Client: The target is a DUF6221 family protein from Aquipuribacter hungaricus: MVQRGASLPEQAGPGMVPLDRFVAARLDEDPVTSARERAEAEVKRHLLAAHARTRPFTVHRAGYEFALRVVAGIWADHPDYDPTWRP

The starting minibinder is: DEDKAFEKLLKKIRAALEAALAKAAAAEEEEEEEEGKEKKKRRLIMYLLTAVIIAIASFPEDVELSKEQNKKLEKVFTDSYDKLKNQ

The predicted pose of the binder on its target:
Amino acid sequence: MVQRGASLPEQAGPGMVPLDRFVAARLDEDPVTSARERAEAEVKRHLLAAHARTRPFTVHRAGYEFALRVVAGIWADHPDYDPTWRP
Amino acid sequence: DEDKAFEKLLKKIRAALEAALAKAAAAEEEEEEEEGKEKKKRRLIMYLLTAVIIAIASFPEDVELSKEQNKKLEKVFTDSYDKLKNQ
Repeated sequence: MVQRGASLPEQAGPGMVPLDRFVAARLDEDPVTSARERAEAEVKRHLLAAHARTRPFTVHRAGYEFALRVVAGIWADHPDYDPTWRP
Repeated sequence: DEDKAFEKLLKKIRAALEAALAKAAAAEEEEEEEEGKEKKKRRLIMYLLTAVIIAIASFPEDVELSKEQNKKLEKVFTDSYDKLKNQ
């Protein structure tokens, strides 16, 4: 059996992109056509920022990480989506 | 005794989630006309994000969890998500 995927992290695909970077990338490319959609995007960007400030294994990290997993589901068909994020 | 304190924390978070989601659902009844299925899904996601933020807001940012406690808290969040999806 050949060893699997020992290459550098330049590989893309499920599990290779951190959750927060996946969501940030999707927000950057998502077209926003209404004031409501713009406000919702701002909430999601606030969520990314709040998550980045938390430490692992805290109440706040657990909550924000869960919220990001839910948001990522908007793009569950994207090739970089990791099914283990599903809530 | 420590386990009882953590279980009380879980109950508080679950109650805050339920209260925030009920408040959001009551607000939605007035505007629900009909929108596509996709817009309903996005709105459901925004409810949940708001509820999670409200639920954790009453706790200090640095309340730490063991790995086991973290998994239990994540379960509280995912259980609330499942209830919301089943509507």

How does it sit?

Consultant: Binder helix 2 lays I45, L48, L49, V52 and I56 along a largely hydrophobic target surface that includes L47, G63, F66, A67 and V70. The following loop pairs its backbone with target F57 and V59, and helix 3 brings F77 and Y81 against target F66. All structures and outcomes here come from computation, not laboratory measurement.

Client: The first round is K41R+L48F+I56L. K41 has no stable contact, L48 rests on target F66 and V70, and I56 on target V59, H60 and Y64.

Consultant: Predicted binding is stronger, and this becomes the working design. F48 keeps the same partners, L56 trades target V59 for G63, and R41 grazes target G73 and I74. A larger ring and a reshaped side chain may fit more snugly, though no substitution is isolated.

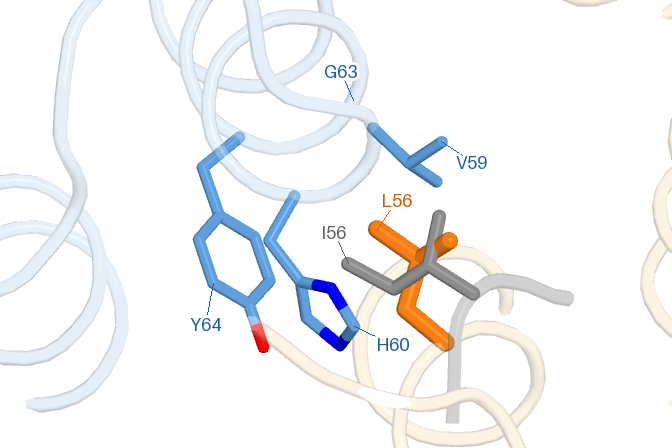
I56L beside target V59, H60, G63 and Y64, with the old side chain gray, the new one orange and target residues blue. Only one of the repeated predictions is pictured each time, with dashes for its possible hydrogen bonds; the discussion ignores those that don't recur across predictions.

Client: What about R42G+I53V+E64Q? R42 leans on target I74, I53 on target H46 and L47, and E64 forms a salt bridge with target R55.

Consultant: Predicted affinity is about the same, so the working design stays. G42 loses contact, while V53 and Q64 only brush the target. The old contacts, salt bridge included, seem dispensable here.

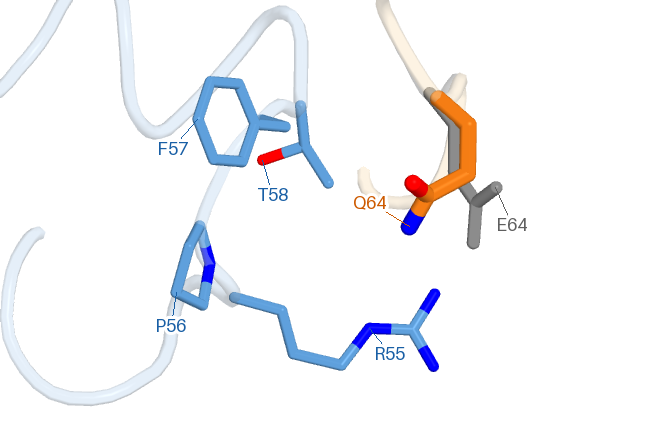
E64Q with target R55, P56, F57 and T58.

Client: And F48Y+L56A? F48 covers target F66 and V70; L56 meets target H60, G63 and Y64.

Consultant: That is expected to hurt. Y48 keeps its partners but brings a hydroxyl to a greasy patch. A56 retains the backbone hydrogen bond to target H60, yet nestles only against Y64. Either lost bulk or added polarity could be responsible.

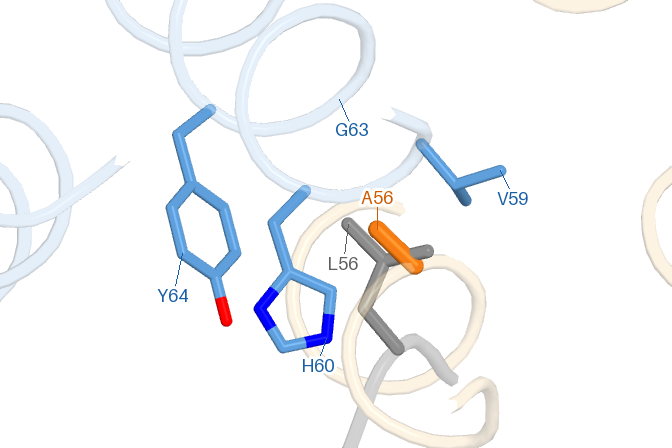
L56A with target V59, H60, G63 and Y64.

Client: Next is I13M+E64Q+E74K. I13 grazes target V59, while E64 and E74 pair with target R55 and R69, respectively.

Consultant: The model sees no real change. M13 remains marginal, Q64 skims the target loop, and K74 puts a positive charge near target R69. Both salt bridges disappear, suggesting that neither contributes much.

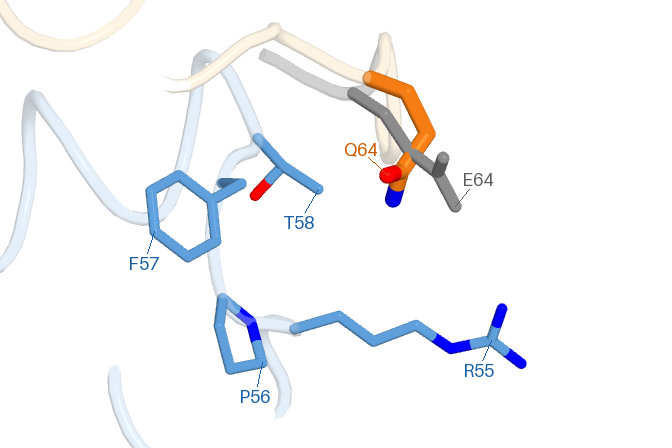
E64Q beside target R55, P56, F57 and T58.

Client: How about Y47R+F77Y+Y81K? Y47 brushes target R36, F77 lies on target G63 and F66, and Y81 on target F66, V70 and P87.

Consultant: Predicted binding holds level. R47 has no lasting contact, Y77 keeps the ring's partners, and K81 still reaches target F66 and P87. Lysine's long hydrocarbon stem may partly replace a ring.

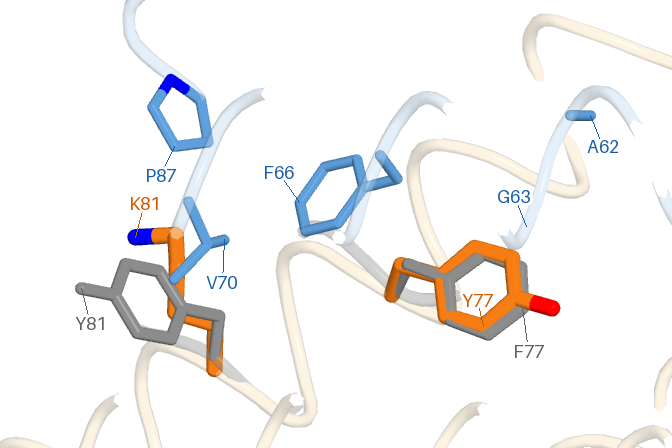
Y81K+F77Y with target A62, G63, F66, V70 and P87.

Client: And Y47W+P60S? The old residues only skim target R36 and H60, respectively.

Consultant: Predicted affinity is essentially unchanged. Neither new residue holds a contact, so both positions look peripheral. Binder D62 gains hydrogen bonds to target T58 and V59 without evident benefit.

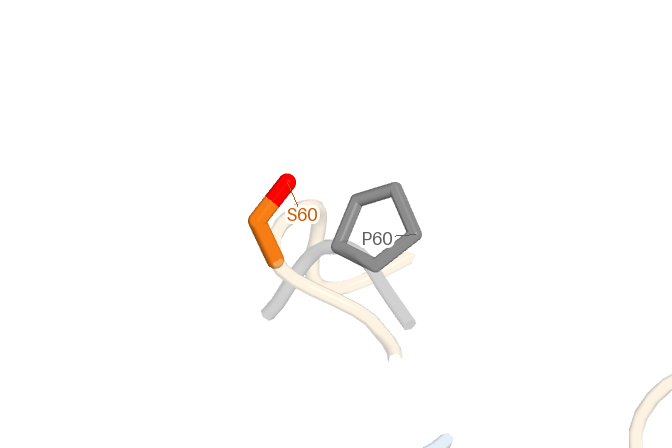
P60S, with no target residue close enough to be drawn.

Client: What of L49V+F59H+E61D? L49 sits against target V43 and V71, F59 grazes target H60, and E61 rests on that histidine.

Consultant: It is about as likely to bind, by the model. V49 touches its neighbors only lightly, H59 makes a backbone hydrogen bond to target H60, and D61 stays against it. Small gains and losses may cancel.

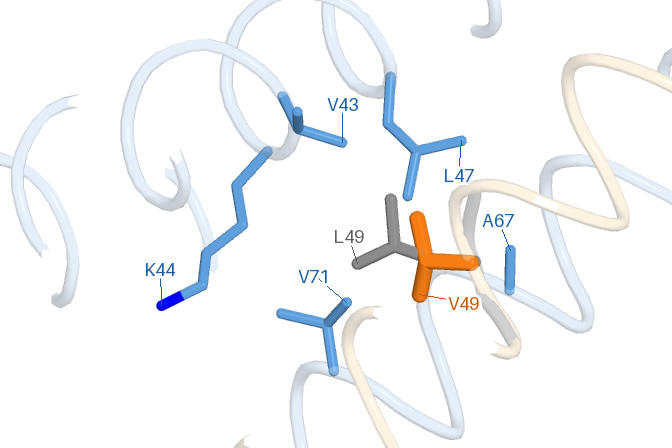
L49V with target V43, K44, L47, A67 and V71.

Client: Then L49M+V52Y. L49 contacts target V43 and V71, and V52 sits over target G63 and A67.

Consultant: This is expected to be a far weaker binder. M49 shifts to target A67, V70 and V71, Y52 keeps only A67, and binder F48 loses target F66 and V70. Tyrosine may be too large for the space over glycine and alanine, levering the helix away, although methionine could contribute.

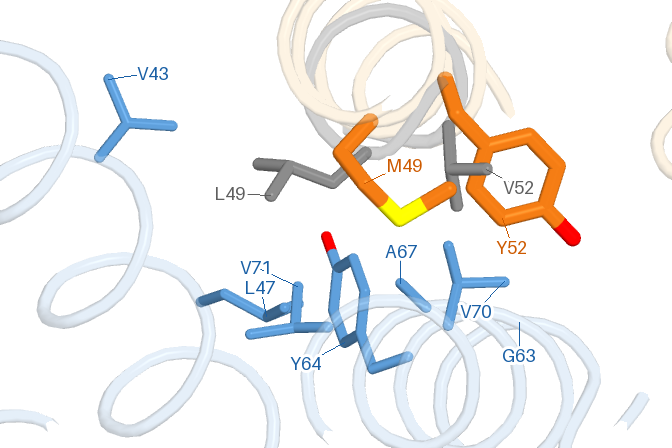
L49M+V52Y with target V43, L47, G63, Y64, A67, V70 and V71.

Client: What about R42N+K67F? R42 lies against target I74, and K67 just reaches target F57.

Consultant: Predicted binding hardly moves. N42 only grazes target I74, and F67 finds no stable partner. A hydrophobic ring presumably adds little unless it meets the target.

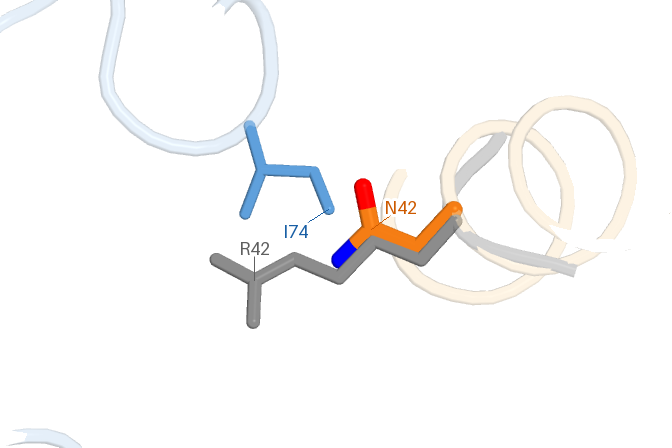
R42N with target I74.

Client: Next, E31K+E64V. E31 has a salt bridge to target R36, and E64 one to target R55.

Consultant: The pair is expected to help, and it joins the working design. V64 settles on target F57, while K31 sits near the like-charged target R36. Since glutamine at binder position 64 was neutral in two combinations, the new hydrophobic contact is a plausible cause, but K31 may share the credit.

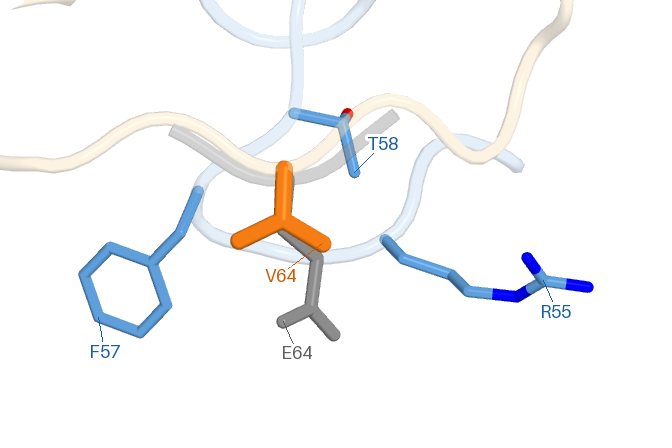
E64V with target R55, F57 and T58.

Client: And M46N+L49I? M46 touches target E40, V43 and K44; L49 now touches target V43, K44, L47 and V71.

Consultant: Predicted affinity is higher, so both are carried forward. N46 keeps target E40 and V43, I49 adds target A67, and binder I53 rests on target H46 and L47. Isoleucine may fill this hollow better than leucine, the shorter valine or the flexible methionine, while asparagine may suit its charged rim. Their effects cannot be separated.

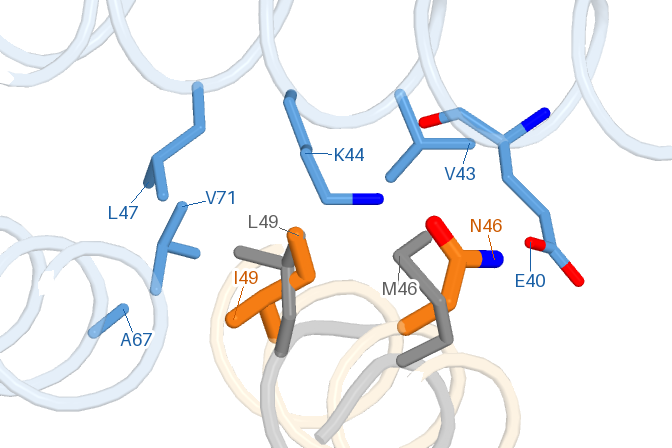
L49I+M46N with target E40, V43, K44, L47, A67 and V71.

Client: How does E38S+T78E fare? E38 brushes target I74, and T78 rests on target F66.

Consultant: It is less likely to bind, by the model. S38 makes no firm contact, and E78 stays against target F66. A carboxylate beside that ring may be unfavorable, and serine may also weaken the helix.

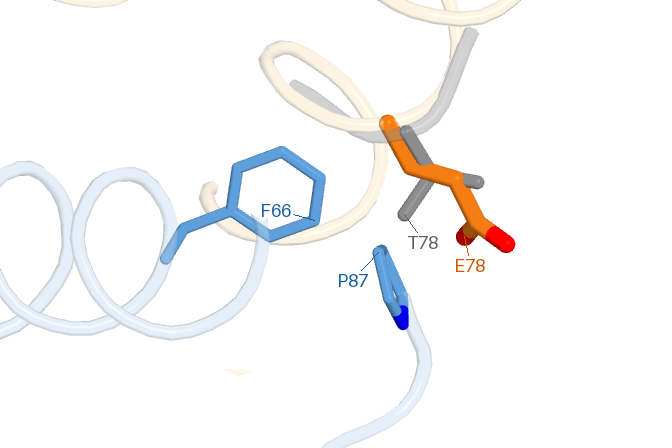
T78E with target F66 and P87.

Client: And K39A+E74V? K39 skims target E37; E74 lies on target F66 and pairs with target R69.

Consultant: Predicted binding is weaker. A39 loses contact, and V74 hardly reaches either partner. Lysine at binder position 74 was tolerated earlier, so length or helix preference may matter more than charge. K39A could also play a part.

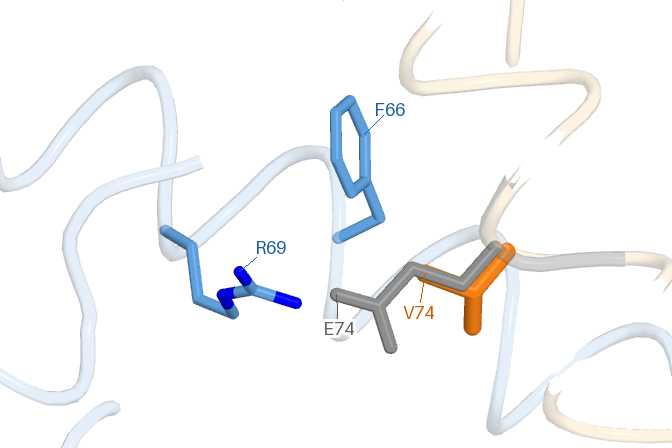
E74V with target F66 and R69.

Client: What about K4E+I53F+Y81N? K4 has no regular contact, I53 meets target H46 and L47, and Y81 spans target F66, V70 and P87.

Consultant: The combination is expected to hurt. E4 stays clear, and N81 keeps only target F66. F53 adds target A50 and Y64, but binder I49 loses target A67 and binder L56 loses target G63. The ring may displace its neighbors, while asparagine covers less hydrophobic surface.

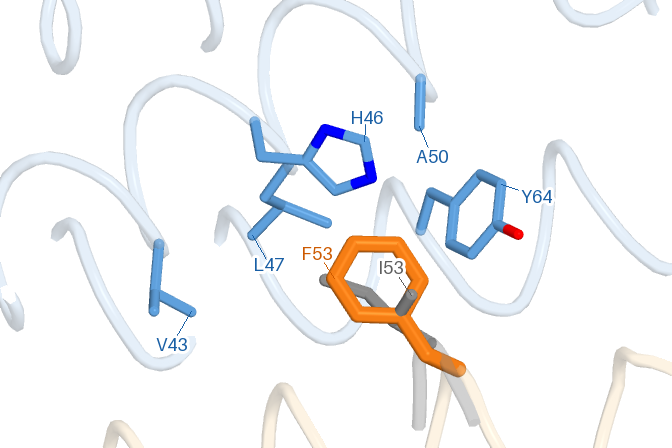
I53F with target V43, H46, L47, A50 and Y64.

Client: Then F48L+Y81W. Both old rings lie on target F66 and V70, and Y81 also reaches target P87.

Consultant: Predicted affinity is lower. Both new residues still meet target F66 and V70, but W81 misses P87, and binder E74 and T78 come away from F66. Tryptophan may crowd the patch, or leucine underfill it, which would agree with the first round.

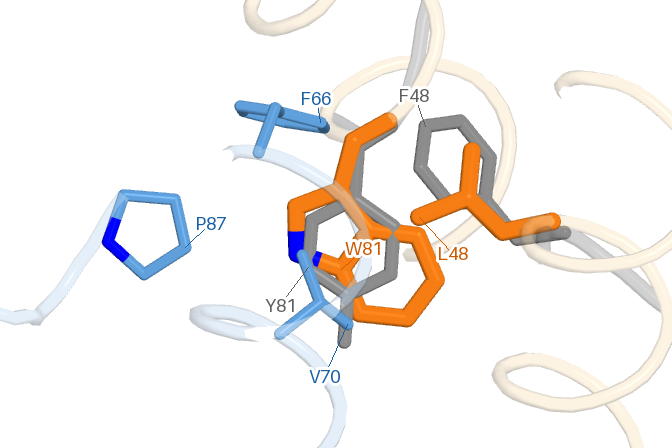
Y81W+F48L with target F66, V70 and P87.

Client: And A16K+I53F+Y81N? A16 makes no lasting contact, I53 rests on target H46 and L47, and Y81 on target F66, V70 and P87.

Consultant: This is expected to be a weaker binder. K16 stays clear, N81 only skims its partners, and F53 again spreads out as binder I49 and L56 lose contacts. The repetition implicates I53F, Y81N or both, despite new hydrogen bonds from binder N46.

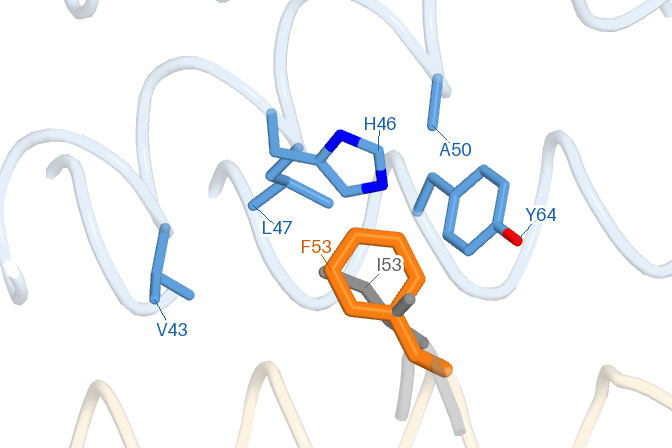
I53F beside target V43, H46, L47, A50 and Y64.

Client: What of R42K+F77N? R42 now pairs with target D30 and leans on target I74; F77 covers target G63 and F66.

Consultant: It is less likely to bind, by the model. K42 loses the salt bridge and only grazes target I74, while N77 loses target G63. Earlier rounds tolerated replacing R42 and putting tyrosine at binder position 77, so the missing ring is the likelier cause.

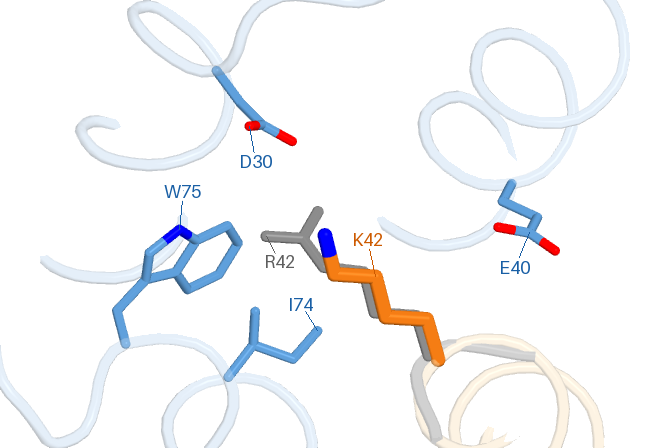
R42K with target D30, E40, I74 and W75.

Client: Which design comes out best?

Consultant: The one carrying E31K+K41R+M46N+L48F+L49I+I56L+E64V. Its predicted binding is far stronger than at the start, and its interface is modelled with confidence.

Its sequence is: DEDKAFEKLLKKIRAALEAALAKAAAAEEEKEEEEGKEKKRRRLINYFITAVIIALASFPEDVVLSKEQNKKLEKVFTDSYDKLKNQ

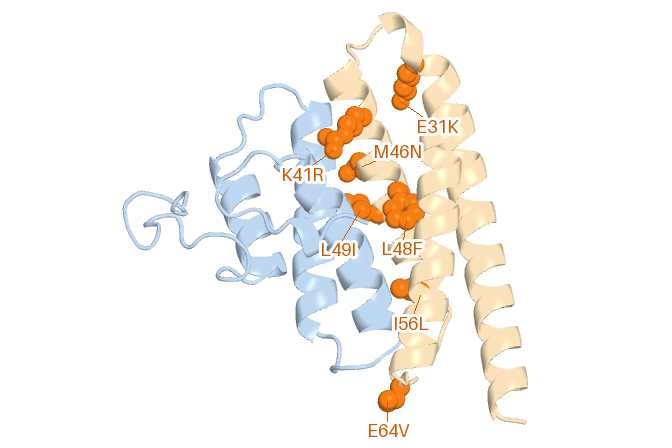
The whole final complex, target pale blue and binder pale orange, with side chains that differ from the start as orange spheres.

Client: So what does this target want?

Consultant: The predictions favor closely fitted hydrophobic side chains, with the caveat that substitutions always came in groups. On binder helix 2, that means I45 against target V70, V71 and I74, F48 on target F66 and V70, and I49 between target V43, L47, A67 and V71. They favor a compact V52, an aliphatic residue at 53, L56 beside target G63 and Y64, and room for polar N46 at the rim.

In the binder loop, the favored design keeps the backbone pairing of V63 and L65 and sets V64 on target F57. On helix 3, target F66 appears to prefer a ring at binder position 77, with tyrosine or lysine at 81 and a long side chain at 74.

The predictions discourage bulky rings at binder positions 52 and 53, alanine at 56, tyrosine at 48, glutamate at 78, asparagine at 77 or 81, and tryptophan at 81. Salt bridges to target R36, R55 and R69 look negotiable, so avoid sacrificing hydrophobic fit to keep them.